# A nanobody against the Arp2/3 complex 34 kDa subunit

A helical glutamine stands out on this face of the target, ringed by side chains from the binder's CDR2 and CDR3 loops. The target is the Arp2/3 complex 34 kDa subunit of Eutreptiella gymnastica, and the binder is a nanobody. All structures and binding changes here are computed, and none has been checked by measurement.

Target sequence: MAVPENLIVNLTFNPPELSILGSIKQGTLDKLMEKLQAHLPQATSSSPGQKSVLEFTYSDSPPHWYAKLPSAYCNEELGQSQFMLIIIDALEHGSEVGGSDWKLKASDAHNHDDSKVTYKFFFVQKV

Starting binder: DVQLVESGGGLVQPGGSLRLSCAASGRTSGIIATGWFRQAPGKEREFVVAIFWDGKTVDAVSLEGRFTISRDNAKNTVYLQINSLRPEDTAVYYCASTNVYRRDGYDGEGFYDYWGQGTLVTVSS

A model of the two together, with the target as the first chain:
Amino acid sequence: MAVPENLIVNLTFNPPELSILGSIKQGTLDKLMEKLQAHLPQATSSSPGQKSVLEFTYSDSPPHWYAKLPSAYCNEELGQSQFMLIIIDALEHGSEVGGSDWKLKASDAHNHDDSKVTYKFFFVQKV
Amino acid sequence: DVQLVESGGGLVQPGGSLRLSCAASGRTSGIIATGWFRQAPGKEREFVVAIFWDGKTVDAVSLEGRFTISRDNAKNTVYLQINSLRPEDTAVYYCASTNVYRRDGYDGEGFYDYWGQGTLVTVSS
């Protein structure tokens, strides 16, 4: 019997940063990146004609994916909520693109001393 | 910070098979994609096949499935199996890798940060 894995997403504002700890598959990461990239013009102050390619760097200690979204601030609550919906939707429907469906089980938020807020989303693999 | 060394090239006859190896050393734990490219005499380097961190592979459609990529994580080595070799497969074969993922462009040289020196495959005419 397969043991469900865990996956944690950290989403920090501002500027937007994203960390993913867990076994995300290429198809799921692609869908997430496509939708995040499409959302950036609506939600941030980036120049309209400038193309920024969203990139994730993989690192160890601990193993995780990291992206700092292009130099921009996401100050509107609806824009921040749309980032969250994109993340949740991509992870909960990963099987549509060759990955796992991840079920959101918990969330948390941490206020930092420098006016940043990190939102944590805790997912469990649907096996 | 990553070093790649290709091996396994040589002279083969048409219809034969060959397995190339790409051994990685250095900071290999961050490698998320490894690809193979080739450059025939007088031509631009072209994409052959790549493998990603989750085992998914992509290949150039024009190669008709004759090129298969695989990976041995214990040895930090990626393999290219070439079957049904043809004279037009004569080229220097390069492996390339990266720890930075971009959604598009895996078939372009700019996607990859680290490159090997190449290994020559010659298919006799």
């Amino acid at each position: 019997m397969a043991v469900p894995e865990n996956l944690i997403v950290n989403l920090t504002f501002n500027p937007p940063e994203l960390s993913i700890l867990g076994s995300i598959k290429q198809g799921t990461l692609d869908k997430l990146m496509e939708k995040l990239q499409a959302h950036l013009p609506q939600a941030t102050s980036s120049s309209p004609g400038q193309k920024s390619v969203l990139e994730f760097t993989y690192s160890d200690s601990p193993p995780h994916w990291y992206a700092k979204l292009p130099s921009a601030y996401c100050n509107e609550e609806l824009g921040q909520s749309q980032f969250m919906l994109i993340i949740i939707d991509a992870l909960e429907h990963g099987s549509e693109v060759g990955g796992s469906d991840w079920k959101l089980k918990a969330s948390d938020a941490h206020n930092h001393d420098d006016s940043k807020v990190t939102y944590k989303f805790f997912f469990v693999q649907k096996v | 910070d990553v070093q790649l060394v290709e091996s396994g090239g040589g002279l083969v006859q048409p219809g034969g098979s060959l397995r190339l190896s790409c051994a990685a050393s250095g900071r290999t734990s961050g490698i998320i994609a490894t690809g193979w490219f080739r450059q025939a005499p007088g031509k631009e380097r072209e994409f052959v096949v790549a493998i990603f961190w989750d085992g998914k592979t992509v290949d150039a459609v024009s190669l008709e499935g004759r090129f298969t990529i695989s990976r041995d994580n214990a040895k930090n080595t990626v393999y290219l199996q070439i079957n049904s070799l043809r004279p037009e497969d004569t080229a220097v074969y390069y492996c390339a890798s990266t720890n930075v993922y971009r959604r598009d462009g895996y078939d372009g040289e700019g996607f990859y940060d680290y490159w090997g020196q190449g290994t020559l495959v010659t298919v006799s005419s």

Residues are numbered sequentially along each chain, with no antibody numbering scheme. Each step makes one substitution in the reference, the best design so far, and is compared with it.

## Beside the target's strands

Q: Does I32Y, in CDR1, improve complementarity with the target?

A: No, predicted binding worsens sharply. The binder's Ile32 rests against the target's Tyr58 and Trp65, whereas the tyrosine variant has no reliable bound position. A ring may be too bulky beside these aromatics.

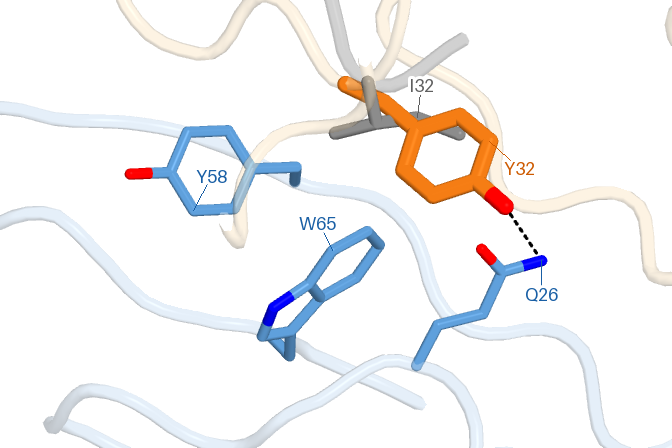
I32Y near the target's Gln26, Tyr58 and Trp65, with the old side chain gray, the new one orange and target residues blue. Here and below, any dashes link polar atoms that lie close in one sampled model; the text goes by what most predictions agree on, which may be fewer bonds.

Q: Is the interaction likely to be reinforced by N99I, in CDR3?

A: Yes, it is likely reinforced, and this design becomes the reference. The binder's Asn99 makes a backbone hydrogen bond with the target's Tyr58, while isoleucine only grazes Phe56, Thr57 and Tyr58. The binder's Ile32 also loses touch with Tyr58. These contacts do not explain the gain; perhaps a branched, nonpolar residue steadies the loop.

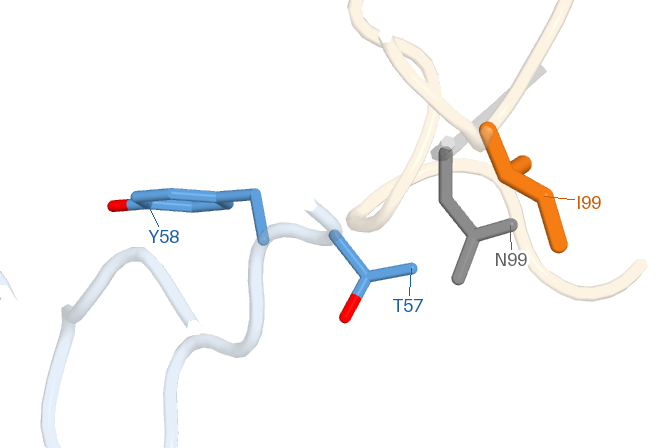
N99I beside the target's Thr57 and Tyr58.

## Where CDR2 and CDR3 meet the target

Q: Does F52A, in CDR2, hurt or help binding?

A: It is predicted to hurt badly. The binder's Phe52 lies against the target's Gln26, which alanine hardly reaches, and the binder's Lys56 stops packing there too. New contacts from the binder's Tyr101 to the target's Phe56, and from the binder's Tyr106 to Gln26, apparently cannot replace the ring.

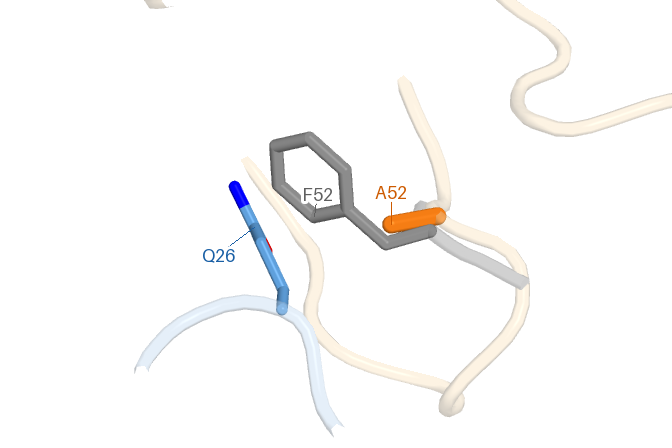
F52A beside the target's Gln26.

Q: How does I99V, in CDR3, alter the interaction?

A: It leaves the predicted interaction essentially unaltered, so the reference keeps Ile99. Both side chains merely brush the target's Phe56, Thr57 and Tyr58. Both are nonpolar and branch next to the backbone, which may matter more than their length.

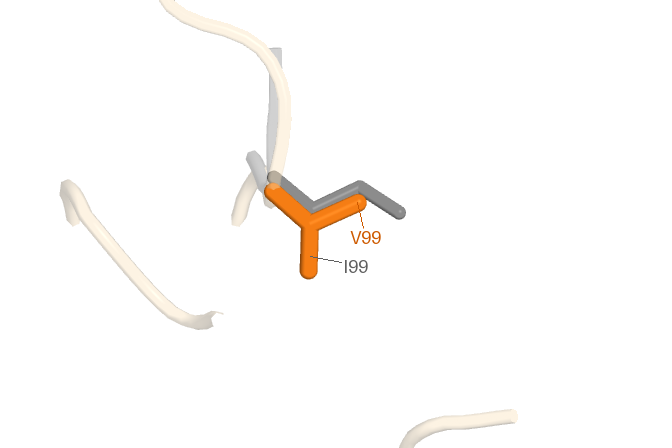
I99V, with no target residue near enough to be drawn.

Q: Is W53L, in CDR2, worth making?

A: Probably not; binding is predicted to fall steeply. The binder's Trp53 spreads over the target's Lys25, Gln26, Leu29 and Trp65 and hydrogen-bonds to the backbone of Ile24. With leucine, no dependable complex emerges. It offers neither the broad ring nor the ring NH, and either loss could be responsible.

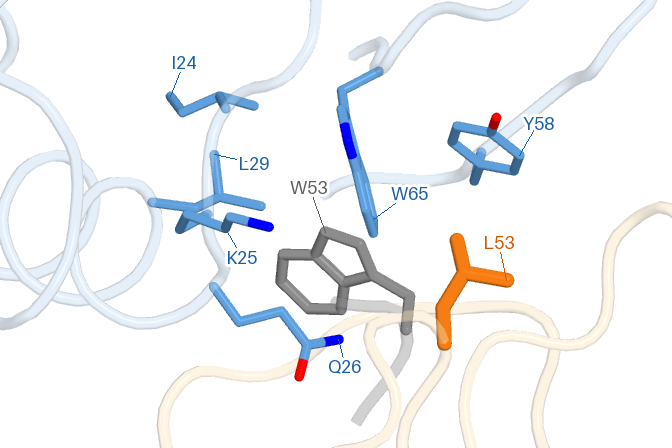
W53L among the target's Ile24, Lys25, Gln26, Leu29 and Trp65.

Q: Does R102V, in CDR3, improve the fit to the target?

A: No, computed binding is much worse. The binder's Arg102 lies along the target's Glu55 and forms a salt bridge with it. Short, uncharged valine cannot make that pairing, which may be why the variant's placement is uncertain.

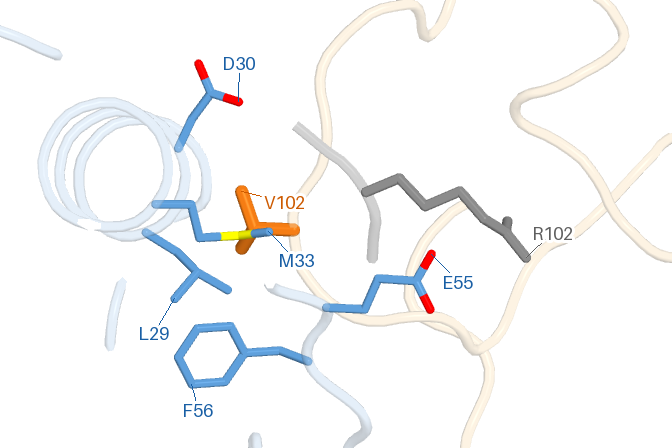
R102V overlaid on the reference complex, near the target's Glu55 and Phe56.

Q: Is Y101N, in CDR3, likely to reinforce the interaction?

A: No, it likely undermines it severely. The binder's Tyr101 packs against the target's Gln26, Leu29, Asp30 and Met33, hydrogen-bonds to Gln26 and Asp30, and pairs backbone to backbone with Phe56. The asparagine variant finds no convincing position. Asparagine can form hydrogen bonds, but is probably too short to span this surface.

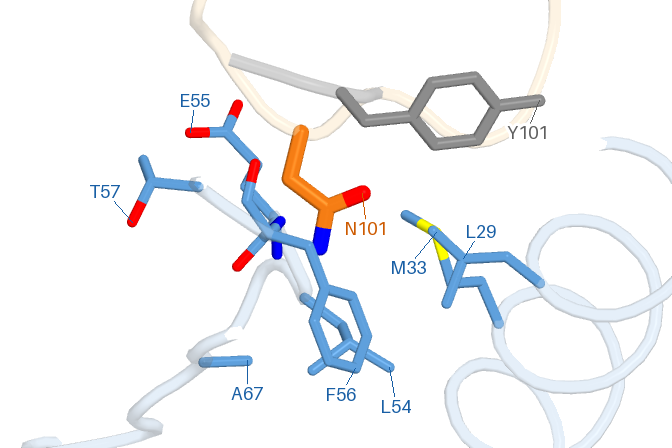
Y101N overlaid on the reference complex, near the target's Leu29, Met33 and Phe56.

Q: Does W53F, in CDR2, help or hurt?

A: It hurts greatly in the prediction. Phenylalanine keeps the tryptophan's packing partners on the target, Lys25, Gln26, Leu29 and Trp65, but loses the hydrogen bond to the Ile24 backbone. The binder's Tyr101 gains contact with the target's Phe56, and its Arg103 with the target's Asp30, without making up the loss. Aromatic character alone seems insufficient: tryptophan's NH, its larger size or both appear to count.

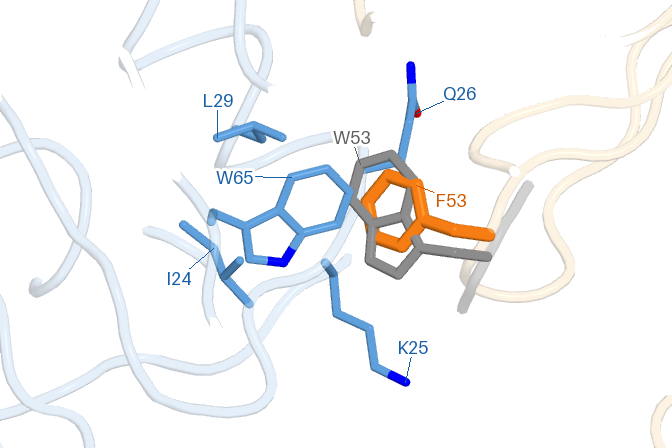
W53F among the target's Ile24, Lys25, Gln26, Leu29 and Trp65.

Q: What does Y101M, in CDR3, do to the interaction?

A: The modelled interaction is greatly diminished. The binder docks differently, with Met101 against the target's Ser45 and Tyr73 and making a backbone hydrogen bond to Asn75. Tyrosine's contacts around the target's Gln26 and Asp30 are gone, suggesting that a flexible, nonpolar chain cannot anchor the loop there.

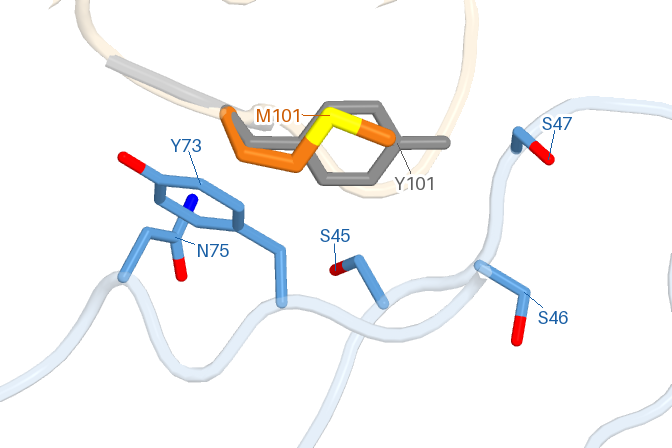
Y101M with the two binders superimposed, near the target's Ser45, Tyr73 and Asn75.

## The CDR1 edge and the face of the helix

Q: Is R27I, in CDR1, worthwhile?

A: Probably not; a large drop in binding is predicted. Neither arginine nor isoleucine holds a lasting contact with the target, so direct contacts offer no explanation. The binder's Lys56 does lose a hydrogen bond to the target's Gln26, which may reflect an indirect shift.

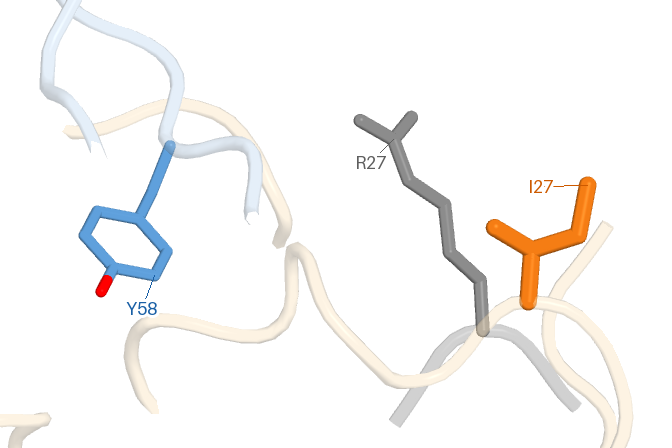
R27I with the target's Tyr58.

Q: Does R103K, in CDR3, improve complementarity?

A: No, predicted binding worsens. The binder's Arg103 lies across the target's Met33 and Glu34, while lysine touches only Glu34. Since the charge is preserved, the lost Met33 contact is a plausible cause.

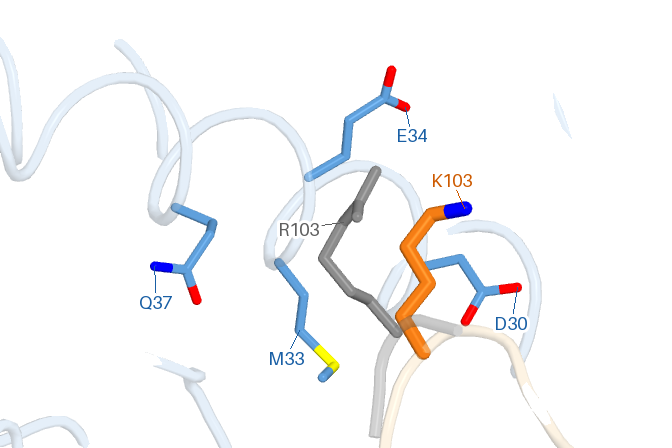
R103K beside the target's Asp30, Met33, Glu34 and Gln37.

Q: Is the interaction likely to be strengthened by Y101L, in CDR3?

A: No, it is likely much weakened. The variant cannot be placed on the target with confidence. Leucine might suit the target's Leu29 and Met33, but it lacks tyrosine's flat ring and a hydroxyl for Gln26 and Asp30.

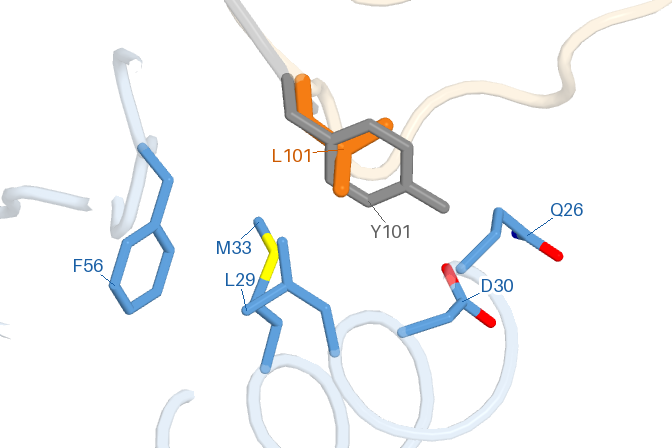
Y101L overlaid on the reference complex, near the target's Gln26, Leu29, Asp30 and Met33.

Q: Does R103E, in CDR3, hurt or help?

A: It is expected to hurt a great deal. Arginine's packing on the target's Met33 and Glu34 gives way to no trustworthy binding arrangement. Glutamate would bring a negative charge near the target's Asp30 and Glu34, so repulsion is a reasonable inference.

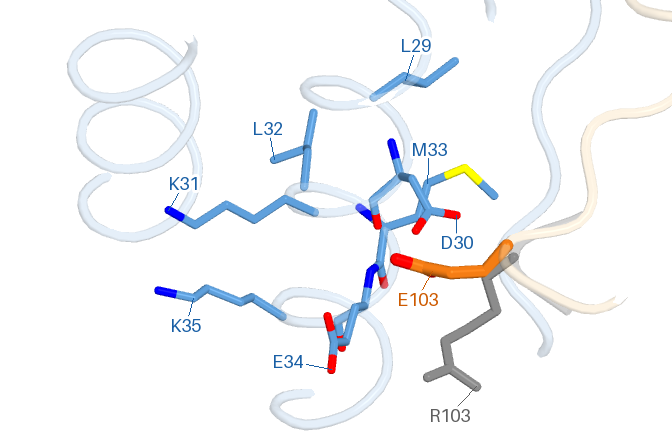
R103E overlaid on the reference complex, near the target's Asp30, Met33 and Glu34.

Q: How does R103L, in CDR3, change the interaction?

A: The predicted interaction is enhanced, and this design, still carrying Ile99, becomes the reference. Leucine keeps arginine's contacts with the target's Met33 and Glu34 and adds Gln37. Positive charge therefore seems dispensable here. The position appears to reward nonpolar packing on the methionine and the carbon stretches of its neighbours.

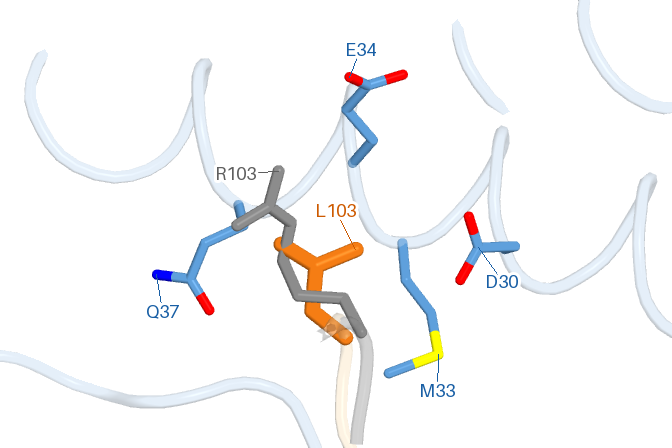
R103L beside the target's Asp30, Met33, Glu34 and Gln37.

## Around the target's Gln26 and Trp65

Q: Is F52V, in CDR2, worth adopting?

A: Probably not; binding is predicted to drop heavily. Like alanine, valine scarcely reaches the target's Gln26. The binder also loses hydrogen bonds from Trp53 to the target's Ile24 and from Lys56 to the target's Gln26, along with Asp54's packing on the target's Lys25. Its Tyr101 and Leu103 pick up the target's Phe56 and Asp30, respectively, but CDR2 seems to sit less well without the ring.

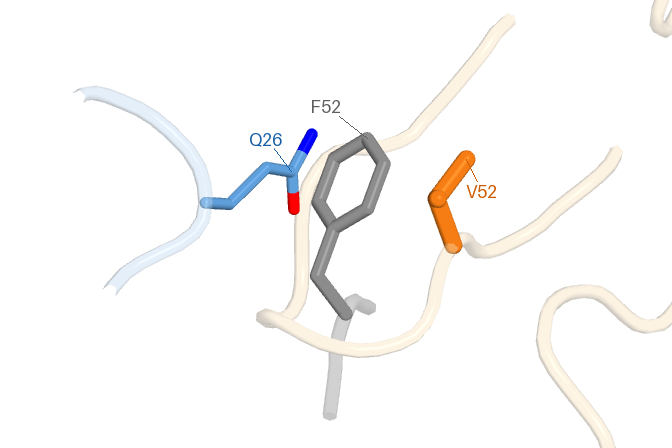
F52V beside the target's Gln26.

Q: Does Y101R, in CDR3, make a better match to the target?

A: No, predicted binding is far worse, with no well-defined complex. Arginine could in principle pair with the target's Asp30, as tyrosine does through a hydrogen bond. Its flexible, charged chain is probably a poor replacement for a ring against the target's Leu29 and Met33.

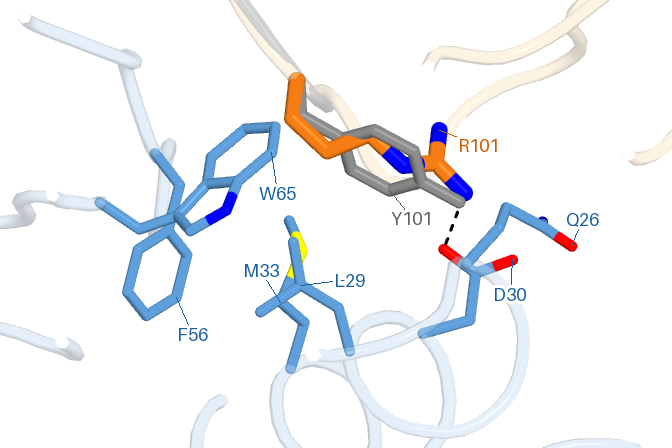
Y101R among the target's Gln26, Leu29, Asp30 and Met33.

Q: Is I32W, in CDR1, likely to reinforce binding?

A: No, binding is likely undermined severely. The binder's Ile32 now rests on the target's Trp65 alone, and the tryptophan variant has no credible docking position. As with tyrosine, the space probably cannot take a large ring.

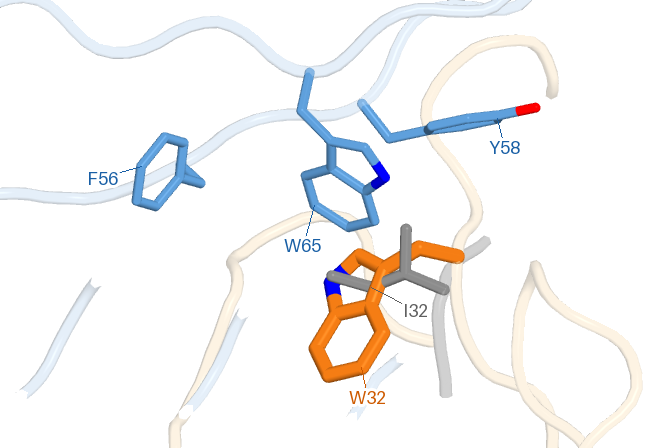
I32W near the target's Phe56, Tyr58 and Trp65.

Q: Does Y101D, in CDR3, help or hurt?

A: It hurts badly in the prediction, leaving the binder's position unresolved. Aspartate removes the ring that covers the target's Leu29 and Met33. It is probably too short for tyrosine's hydrogen bonds, and its charge may repel the target's Asp30.

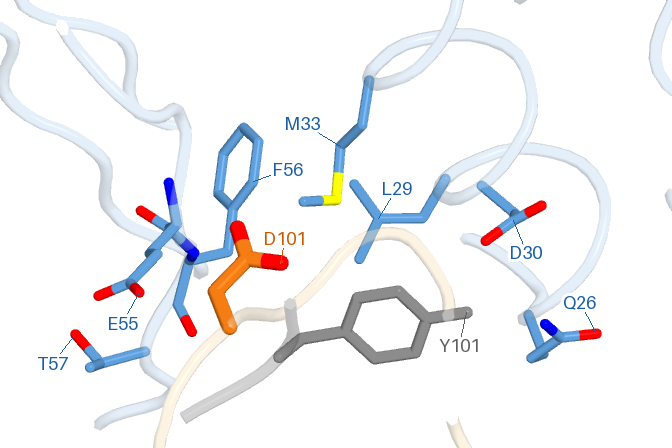
Y101D overlaid on the reference complex, near the target's Gln26, Leu29, Asp30 and Met33.

## What this target wants

The best design carries N99I and R103L. It is predicted to bind far better than the starting nanobody, with a confidently modelled interface.

Final binder: DVQLVESGGGLVQPGGSLRLSCAASGRTSGIIATGWFRQAPGKEREFVVAIFWDGKTVDAVSLEGRFTISRDNAKNTVYLQINSLRPEDTAVYYCASTIVYRLDGYDGEGFYDYWGQGTLVTVSS

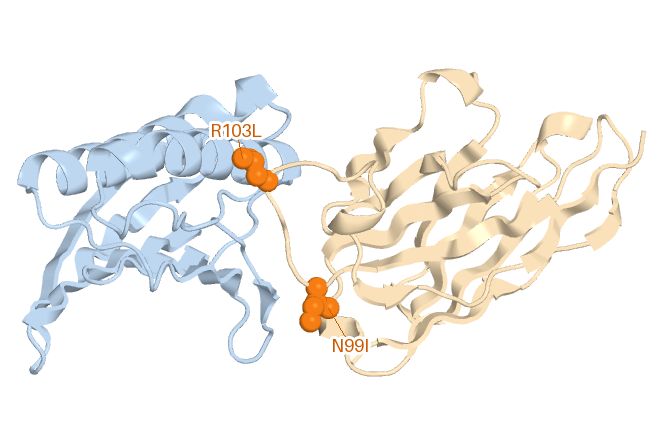
The whole final complex, with the target pale blue, the binder pale orange and the N99I and R103L side chains as orange spheres.

The predictions favor an aromatic core around the target's Gln26 and Leu29. The binder's Phe52 covers Gln26, while its Trp53 and Tyr101 combine broad packing with hydrogen bonds. Every replacement tried at these positions is strongly disfavored, though at 101 no other aromatic is tested, so the roles of ring and hydroxyl remain unseparated.

Around that core, the predictions favor binder residues of distinct kinds: compact isoleucine at 32 against the target's Trp65, arginine at 102 for the target's Glu55, and nonpolar leucine at 103 against the target's Met33, Glu34 and Gln37. At binder position 99, isoleucine and valine serve about equally.

They argue against large rings at binder position 32, small side chains at 52, lysine at 103, and acidic residues at 101 or 103, near the target's Asp30 and Glu34. They also favor keeping the binder's Arg27 over isoleucine, even though it has no lasting contact with the target.